The target is the stimulator of FtsZ polymerization and component of the cell-division Z-ring, from Lactobacillaceae.

Target sequence: MAEQTHRFKAKIAGKTYTIVGKATDAHMRAVTQVLNEQYDQLKNQLPASVTKEDAAVLMAFNAISDQLKLQARLDAQTAPADTTDEPATPSATDSANSETGD

Starting minibinder sequence: SSEIEIVLPGFSGEESIYRYRLIFAVLLLIDIFKENPKKRERVQKLLNYAINNIKNPEVAEAIKEIMEENGYEVKIKS

Predicted complex (target, then binder):
Amino acid sequence: MAEQTHRFKAKIAGKTYTIVGKATDAHMRAVTQVLNEQYDQLKNQLPASVTKEDAAVLMAFNAISDQLKLQARLDAQTAPADTTDEPATPSATDSANSETGD
Amino acid sequence: SSEIEIVLPGFSGEESIYRYRLIFAVLLLIDIFKENPKKRERVQKLLNYAINNIKNPEVAEAIKEIMEENGYEVKIKS
């Protein structure tokens, strides 16, 4: 079993990286596919003057942005401070449409 | 070679792909910027933004370790 770290080779943007970690092969393949799709989209949509450094920054920025959007969405769905039975101090009918003031 | 040794947590669920994707994007970013060290300030600012805004502590720690292994200054916002 892979209770310890193991090596996974990922080819990203034409380069091969060896990652040591506990992630499954299925997860690593899916991550690699997503990154390569994003890299290809950036190369095809951006002017030729855009460097690989610029593309790498955009990929990292997009990954950070998506992580933050996911986190914000999860927080809004499970936010313990605003959605835990909202004391109905406003006249909100149920939790489906409260104006929480975010 | 570009062997980077990171202990990746066993993330699960649909979120795991976003977290691994982010970590791998950081690895690629740092590797590409090895050729242009005088441009590293933008990388440092972006990655410090990430570690200060990502709530998952294992993701933030992974990014921090990658930064430290590659000579970037980590600036934790209190």
């Amino acid at each position: 079993m892979a209770e310890q770290t193991h090596r996974f080779k990922a080819k990203i943007a034409g380069k091969t990286y060896t990652i040591v970690g506990k992630a499954t092969d299925a997860h690593m393949r899916a991550v690699t596919q997503v990154l390569n799709e994003q890299y290809d989209q950036l190369k095809n949509q951006l002017p030729a003057s855009v460097t690989k450094e610029d593309a790498a920054v955009l990929m990292a920025f997009n990954a950070i942005s998506d992580q933050l959007k996911l986190q914000a969405r999860l927080d809004a769905q499970t936010a313990p401070a605003d959605t835990t039975d909202e004391p109905a101090t406003p006249s909100a009918t149920d939790s489906a449409n409260s104006e929480t003031g975010d | 070679s570009s062997e980077i040794e990171i202990v990746l947590p066993g993330f699960s669920g649909e979120e795991s792909i976003y977290r691994y994707r982010l970590i791998f994007a950081v690895l690629l970013l740092i590797d590409i910027f090895k050729e242009n060290p005088k441009k590293r300030e933008r990388v440092q600012k972006l990655l410090n933004y990430a570690i200060n805004n990502i709530k998952n502590p294992e993701v933030a720690e992974a990014i921090k370790e990658i930064m430290e292994e590659n000579g970037y200054e980590v600036k934790i916002k209190s």

All structures and binding changes described here are computational predictions, and none comes from a measurement.

The first mutant, A50→L, is predicted to weaken binding greatly. A50 lies in the binder's second helix against target I64, and leucine meets the same residue without finding another partner. Contacts shift elsewhere, including loss of the hydrogen bond between binder D31 and target Y17. The site probably has room only for a small side chain, so that extra bulk disturbs how the binder sits. The starting design remains the parent sequence.

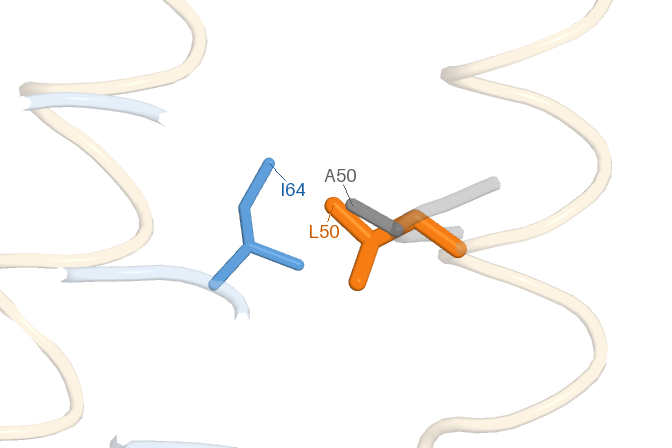
Binder replacement A50→L beside target I64, with the old side chain in gray, the new one in orange and the target in blue. Only one of the repeated predictions is pictured each time, with dashes for its possible hydrogen bonds; the text goes by what most predictions agree on, which may be fewer bonds.

With F24→I, in the binder's first helix, predicted binding is improved. Phenylalanine contacts a hydrophobic patch formed by target I12, I19, M28, V31 and L35, of which isoleucine keeps I19, V31 and L35. The narrower reach does not by itself explain the gain, although a compact aliphatic side chain may settle into the patch more easily than a ring. F24→I enters the parent sequence.

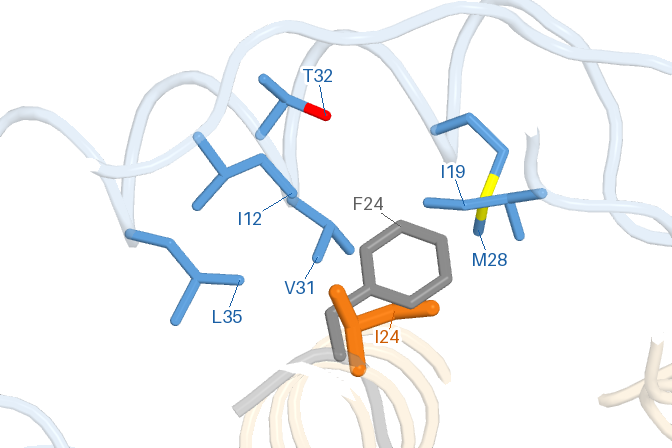
Binder replacement F24→I among target I12, I19, M28, V31, T32 and L35.

F33→S makes the modelled interaction much weaker. Near the end of the binder's first helix, F33 rests against target E53 and V57, whereas serine forms no lasting contact. Nearby, binder L29 loses target A56 and binder I32 loses target K52. A small polar side chain likely removes nonpolar surface that helps seat this end of the helix. The parent sequence keeps F33.

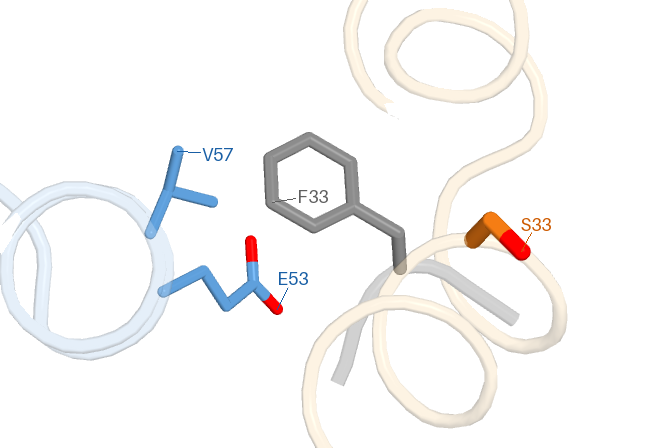
Binder replacement F33→S with target E53 and V57.

The double mutant V7→T/F33→V leaves predicted binding essentially unchanged. In the binder's strand, V7 only grazes target V20 and K22, and threonine only grazes V20. Valine at binder position 33 retains target E53 but gives up V57. Binder N36 loses its hydrogen bond to target E53, while binder K39 gains a salt bridge to target D54. Set beside serine, this suggests that a smaller hydrophobic residue can suffice at position 33, though valine is not tested alone. Neither replacement is kept.

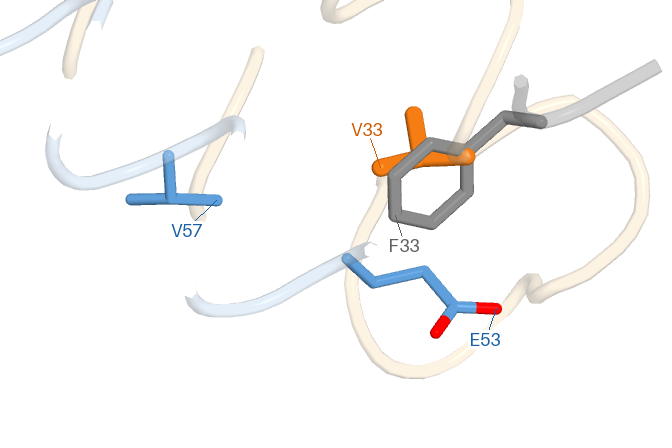
Binder replacement F33→V with target E53 and V57.

E3→A is predicted to be harmless, with no clear benefit. In the binder's N-terminal loop, E3 forms a salt bridge with target R7 and lies against target T18. Alanine loses the bridge and merely brushes T18, while a backbone hydrogen bond appears between binder L8 and target K22. The charge pair may contribute little, or the new bond may offset its loss. The parent sequence stays as it is.

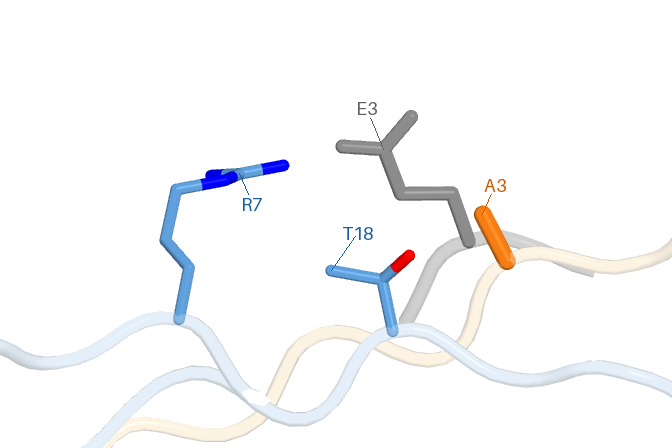
Binder replacement E3→A near target R7 and T18.

For S2→K/E15→D, predicted binding is about the same as for the parent sequence. Binder S2 has only a glancing contact with target T16, and lysine brings a positive charge close to target K15. A flexible terminus could plausibly relieve that repulsion. In the binder's first helix, aspartate at position 15 preserves both the charge of glutamate and its contact with target L70. The pair is not carried forward.

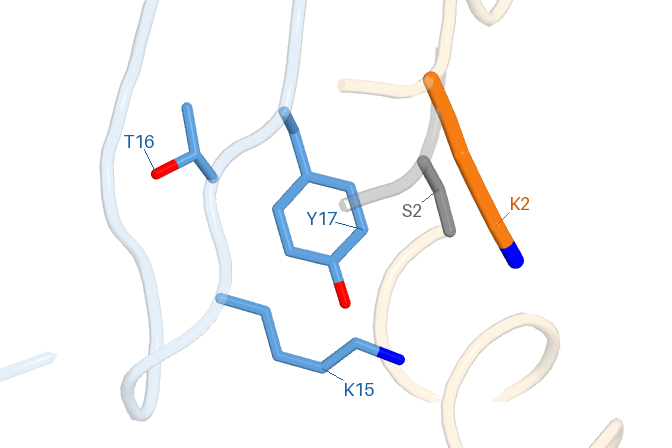
Binder replacement S2→K near target K15, T16 and Y17.

R21→K has no appreciable effect on the modelled interaction. From the binder's first helix, R21 runs along target V31, V34, L35 and A63 and forms a salt bridge with target D66. Lysine keeps the bridge and all of these neighbors except V34. Both residues offer a nonpolar stem with a positive tip, which appears to suit a hydrophobic surface bordered by an acid. R21 stays in the parent sequence.

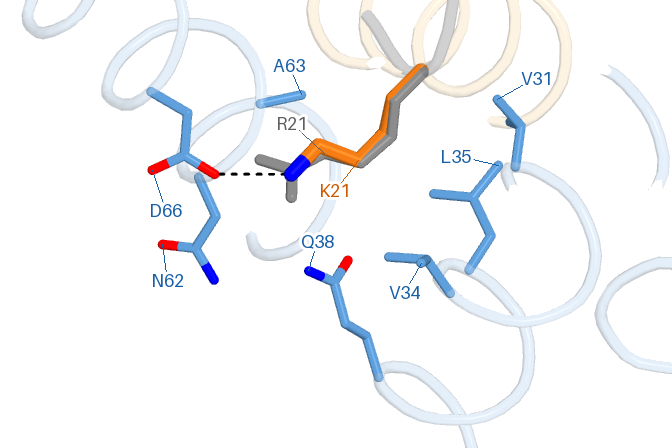
Binder replacement R21→K with target residues including V31, V34, L35, A63 and D66.

Predicted binding is unchanged in the mutant E3→D/I6→T. The shorter aspartate at binder position 3 loses the salt bridge to target R7, as alanine does, and the backbone bond from binder L8 to target K22 again appears. At binder strand position 6, isoleucine and threonine both make only marginal contact with target V20 and G21, which may be why a more polar residue is tolerated. Neither replacement is adopted.

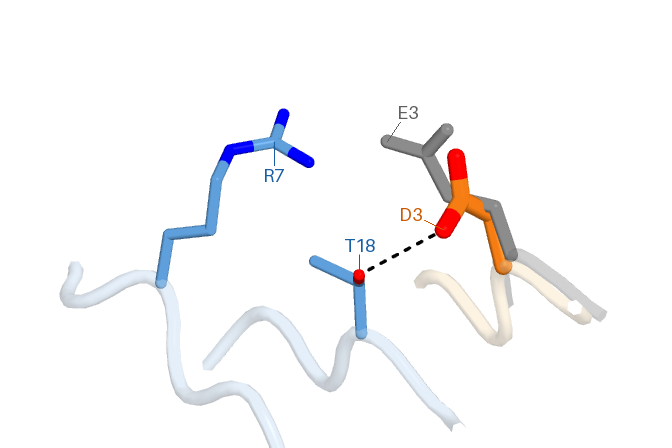
Binder replacement E3→D near target R7 and T18.

Y18→I/L28→F, both in the binder's first helix, is predicted to strengthen binding. Isoleucine keeps the tyrosine's contacts with target D66 and L70 and adds Q67. Phenylalanine keeps the leucine's contacts with target I12, A13 and Y17 and extends to A56 and M59, so the ring may better fill the space between the target's strands and helix. Binder I6 and V7 also come to rest against target I19 and V20, respectively. The gain cannot be assigned to either replacement alone, and both join F24→I in the parent sequence.

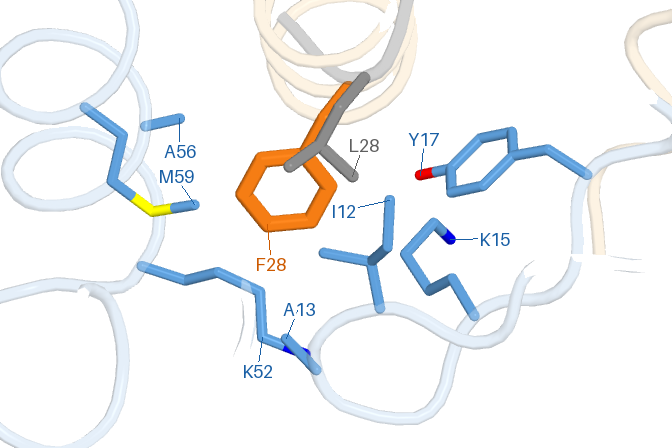
Binder replacement L28→F among target residues including I12, A13, Y17, A56 and M59.

With I18→L/Y49→F, the modelled interaction is neither clearly stronger nor weaker. Leucine at binder position 18 retains target L70 but lets go of D66 and Q67, suggesting that those contacts are dispensable. In the binder's second helix, phenylalanine at position 49 covers target I64 and L68 just as tyrosine does, so the hydroxyl seems to add little. The parent sequence is retained.

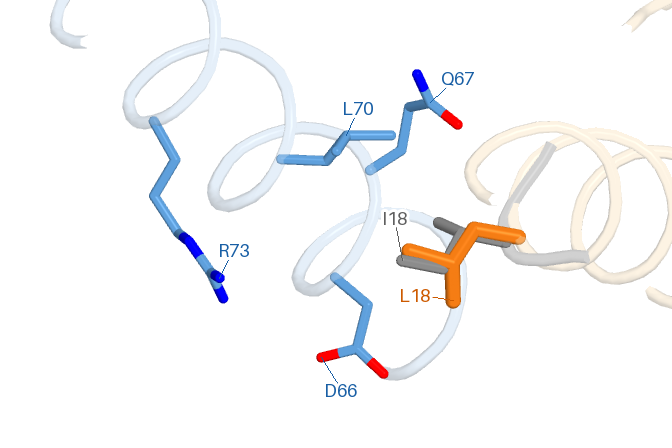
Binder replacement I18→L with target D66, Q67, L70 and R73.

D31→L is predicted to be very harmful. In the binder's first helix, D31 forms a salt bridge with target K15 and a hydrogen bond with target Y17. Leucine still touches Y17 but can make neither polar interaction. Binder I4 and I6 also lose their backbone hydrogen bonds to target T18. The carboxylate therefore seems to anchor the binder to this target strand and may indirectly support the neighboring strand pairing. D31 is kept.

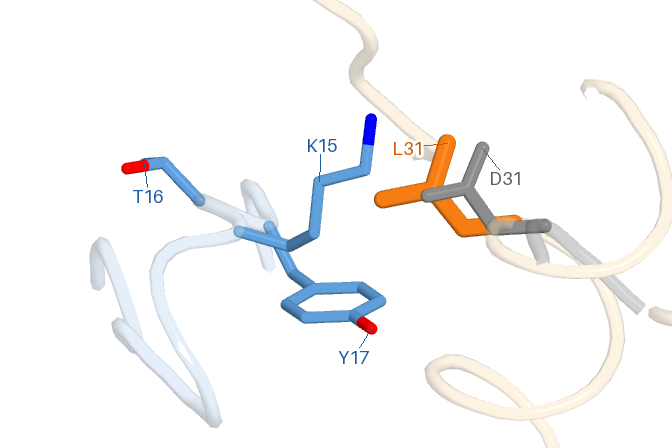
Binder replacement D31→L beside target K15, T16 and Y17.

The mutant I17→F shows little change in predicted binding. Binder I17, early in the first helix, contacts target H27 and V31, and the larger ring also reaches V34. Elsewhere, binder I24 gains target A10 and I12, while binder L8 loses target M28 and binder R21 loses target A63. The site appears to accept either hydrophobic residue, with gains and losses perhaps cancelling. The replacement is not carried forward.

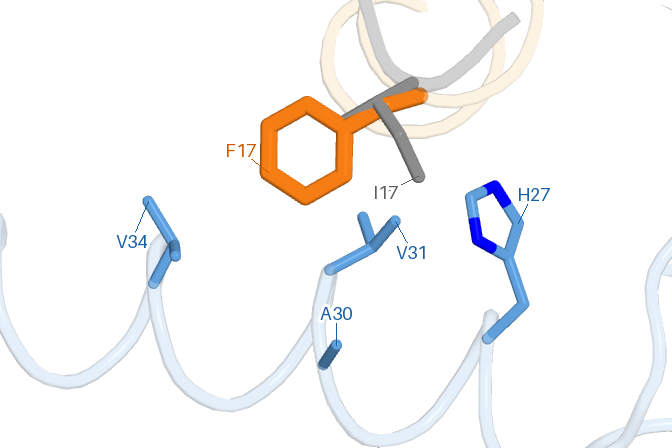
Binder replacement I17→F with target H27, A30, V31 and V34.

With I32→F, predicted binding is reduced. Both side chains, late in the binder's first helix, lie among target K15, K52, E53 and A56, so the immediate partners do not explain the result. Farther away, binder I6 loses its backbone bond to target T18 and its contact with I19, and binder V7 loses target V20. The bulkier ring may shift the binder enough to loosen its strand. The parent sequence keeps I32.

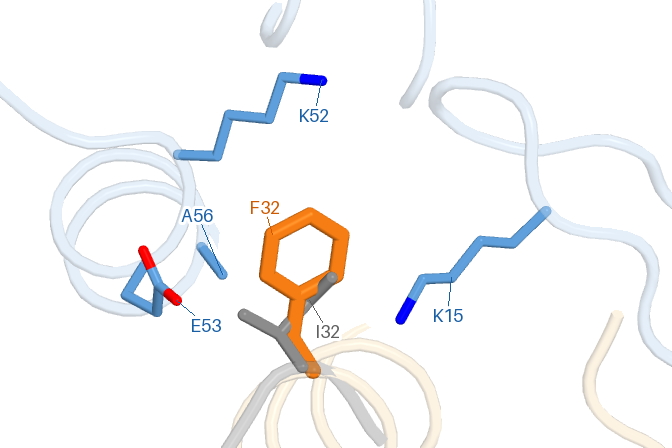
Binder replacement I32→F among target K15, K52, E53 and A56.

The replacement A25→Y makes the modelled interaction weaker. Midway along the binder's first helix, A25 sits in light contact with target L35, M59, A60 and A63. Tyrosine presses against target L35, Q38, M59 and A63 and hydrogen bonds to Q38. However, binder I6 loses its backbone bond to target T18, and binder R21 loses a hydrogen bond to the backbone of target N62. The ring probably acts as a wedge, gaining local contacts at the expense of the wider fit. A25 is retained.

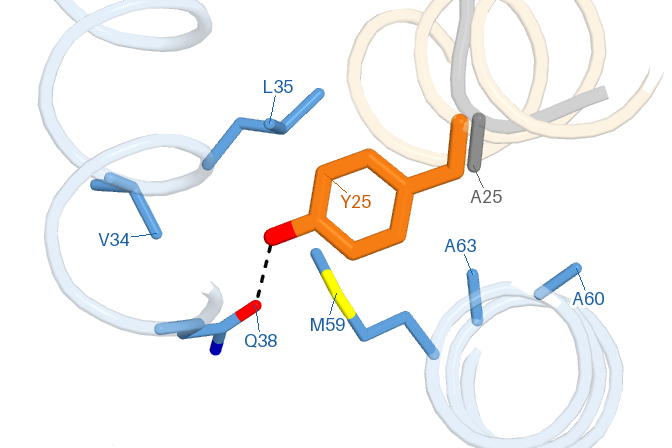
Binder replacement A25→Y among target V34, L35, Q38, M59, A60 and A63.

For I4→M, in the loop leading into the binder's strand, predicted binding is stronger. Methionine, like isoleucine, lies against target Y17 and forms a backbone hydrogen bond with target T18, while binder R21 loses its bond to the backbone of target N62. These contacts do not account for the gain, though a flexible, unbranched side chain might adapt better to the tyrosine ring. I4→M is added to the parent sequence.

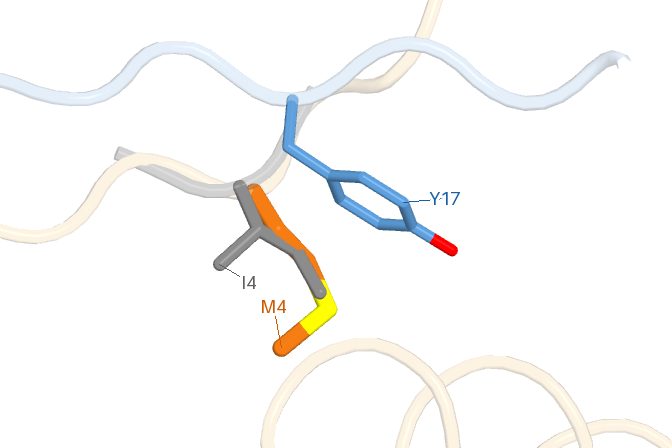
Binder replacement I4→M beside target Y17.

When R21→K is made in this updated parent sequence, predicted binding is essentially unchanged. Lysine gives up the arginine's contacts with target V31 and V34 but keeps L35, A63 and the salt bridge to D66. The similar outcome in two backgrounds suggests that either long, basic side chain serves here. Arginine is kept.

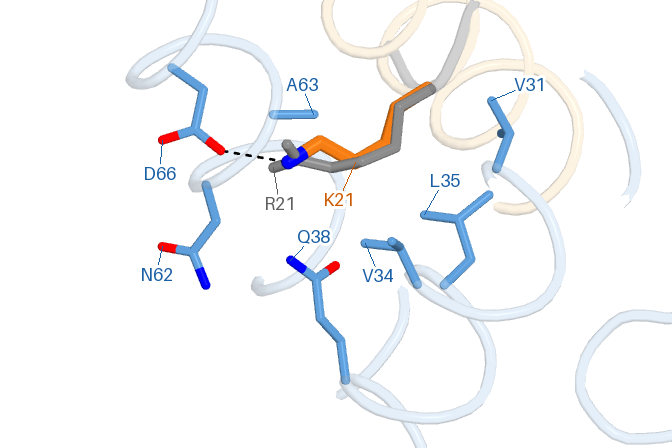
Binder replacement R21→K with target V31, V34, L35, Q38, N62, A63 and D66.

The best design overall carries I4→M/Y18→I/F24→I/L28→F. Its predicted binding is much stronger than that of the starting design, and its interface is modelled with confidence.

Final minibinder sequence: SSEMEIVLPGFSGEESIIRYRLIIAVLFLIDIFKENPKKRERVQKLLNYAINNIKNPEVAEAIKEIMEENGYEVKIKS

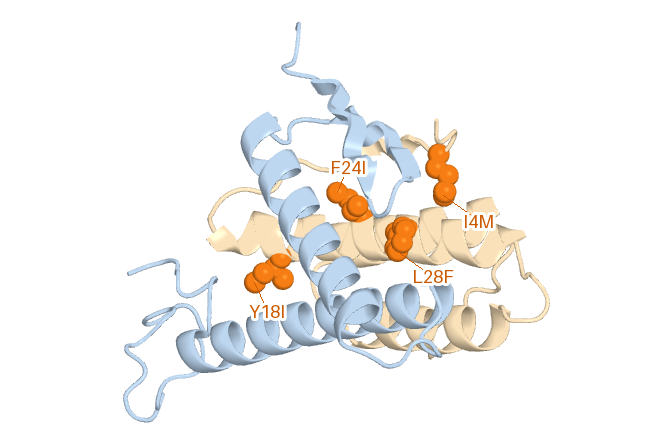
The whole final complex, with the target in pale blue, the binder in pale orange and the side chains that differ from the start as orange spheres.

The predictions favor a binder that lays a largely hydrophobic helix across the target's helices and strands while pairing its own strand with the backbone of target T18 and V20. Methionine is preferred to isoleucine at binder position 4, beside target Y17, and isoleucine to phenylalanine at position 24, against target I19 and L35. Binder F28, reaching from target I12 and Y17 to A56 and M59, is favored together with I18, for which leucine appears an acceptable substitute. Binder position 33 seems to need a hydrophobic side chain near target E53 and V57. Binder L22, L29 and L46 extend the nonpolar face along the target helix from A56 to Q67, although their individual roles are untested.

Among polar contacts, the predictions favor aspartate at binder position 31, facing target K15 and Y17, and accept arginine or lysine at position 21, facing target D66. The salt bridge from binder position 3 appears dispensable. The changes to avoid, by these predictions, are trading binder D31 for a nonpolar residue such as leucine, reducing F33 to serine, and placing bulky side chains at binder A25, I32 or A50, where the existing residues already seem to fill the available space.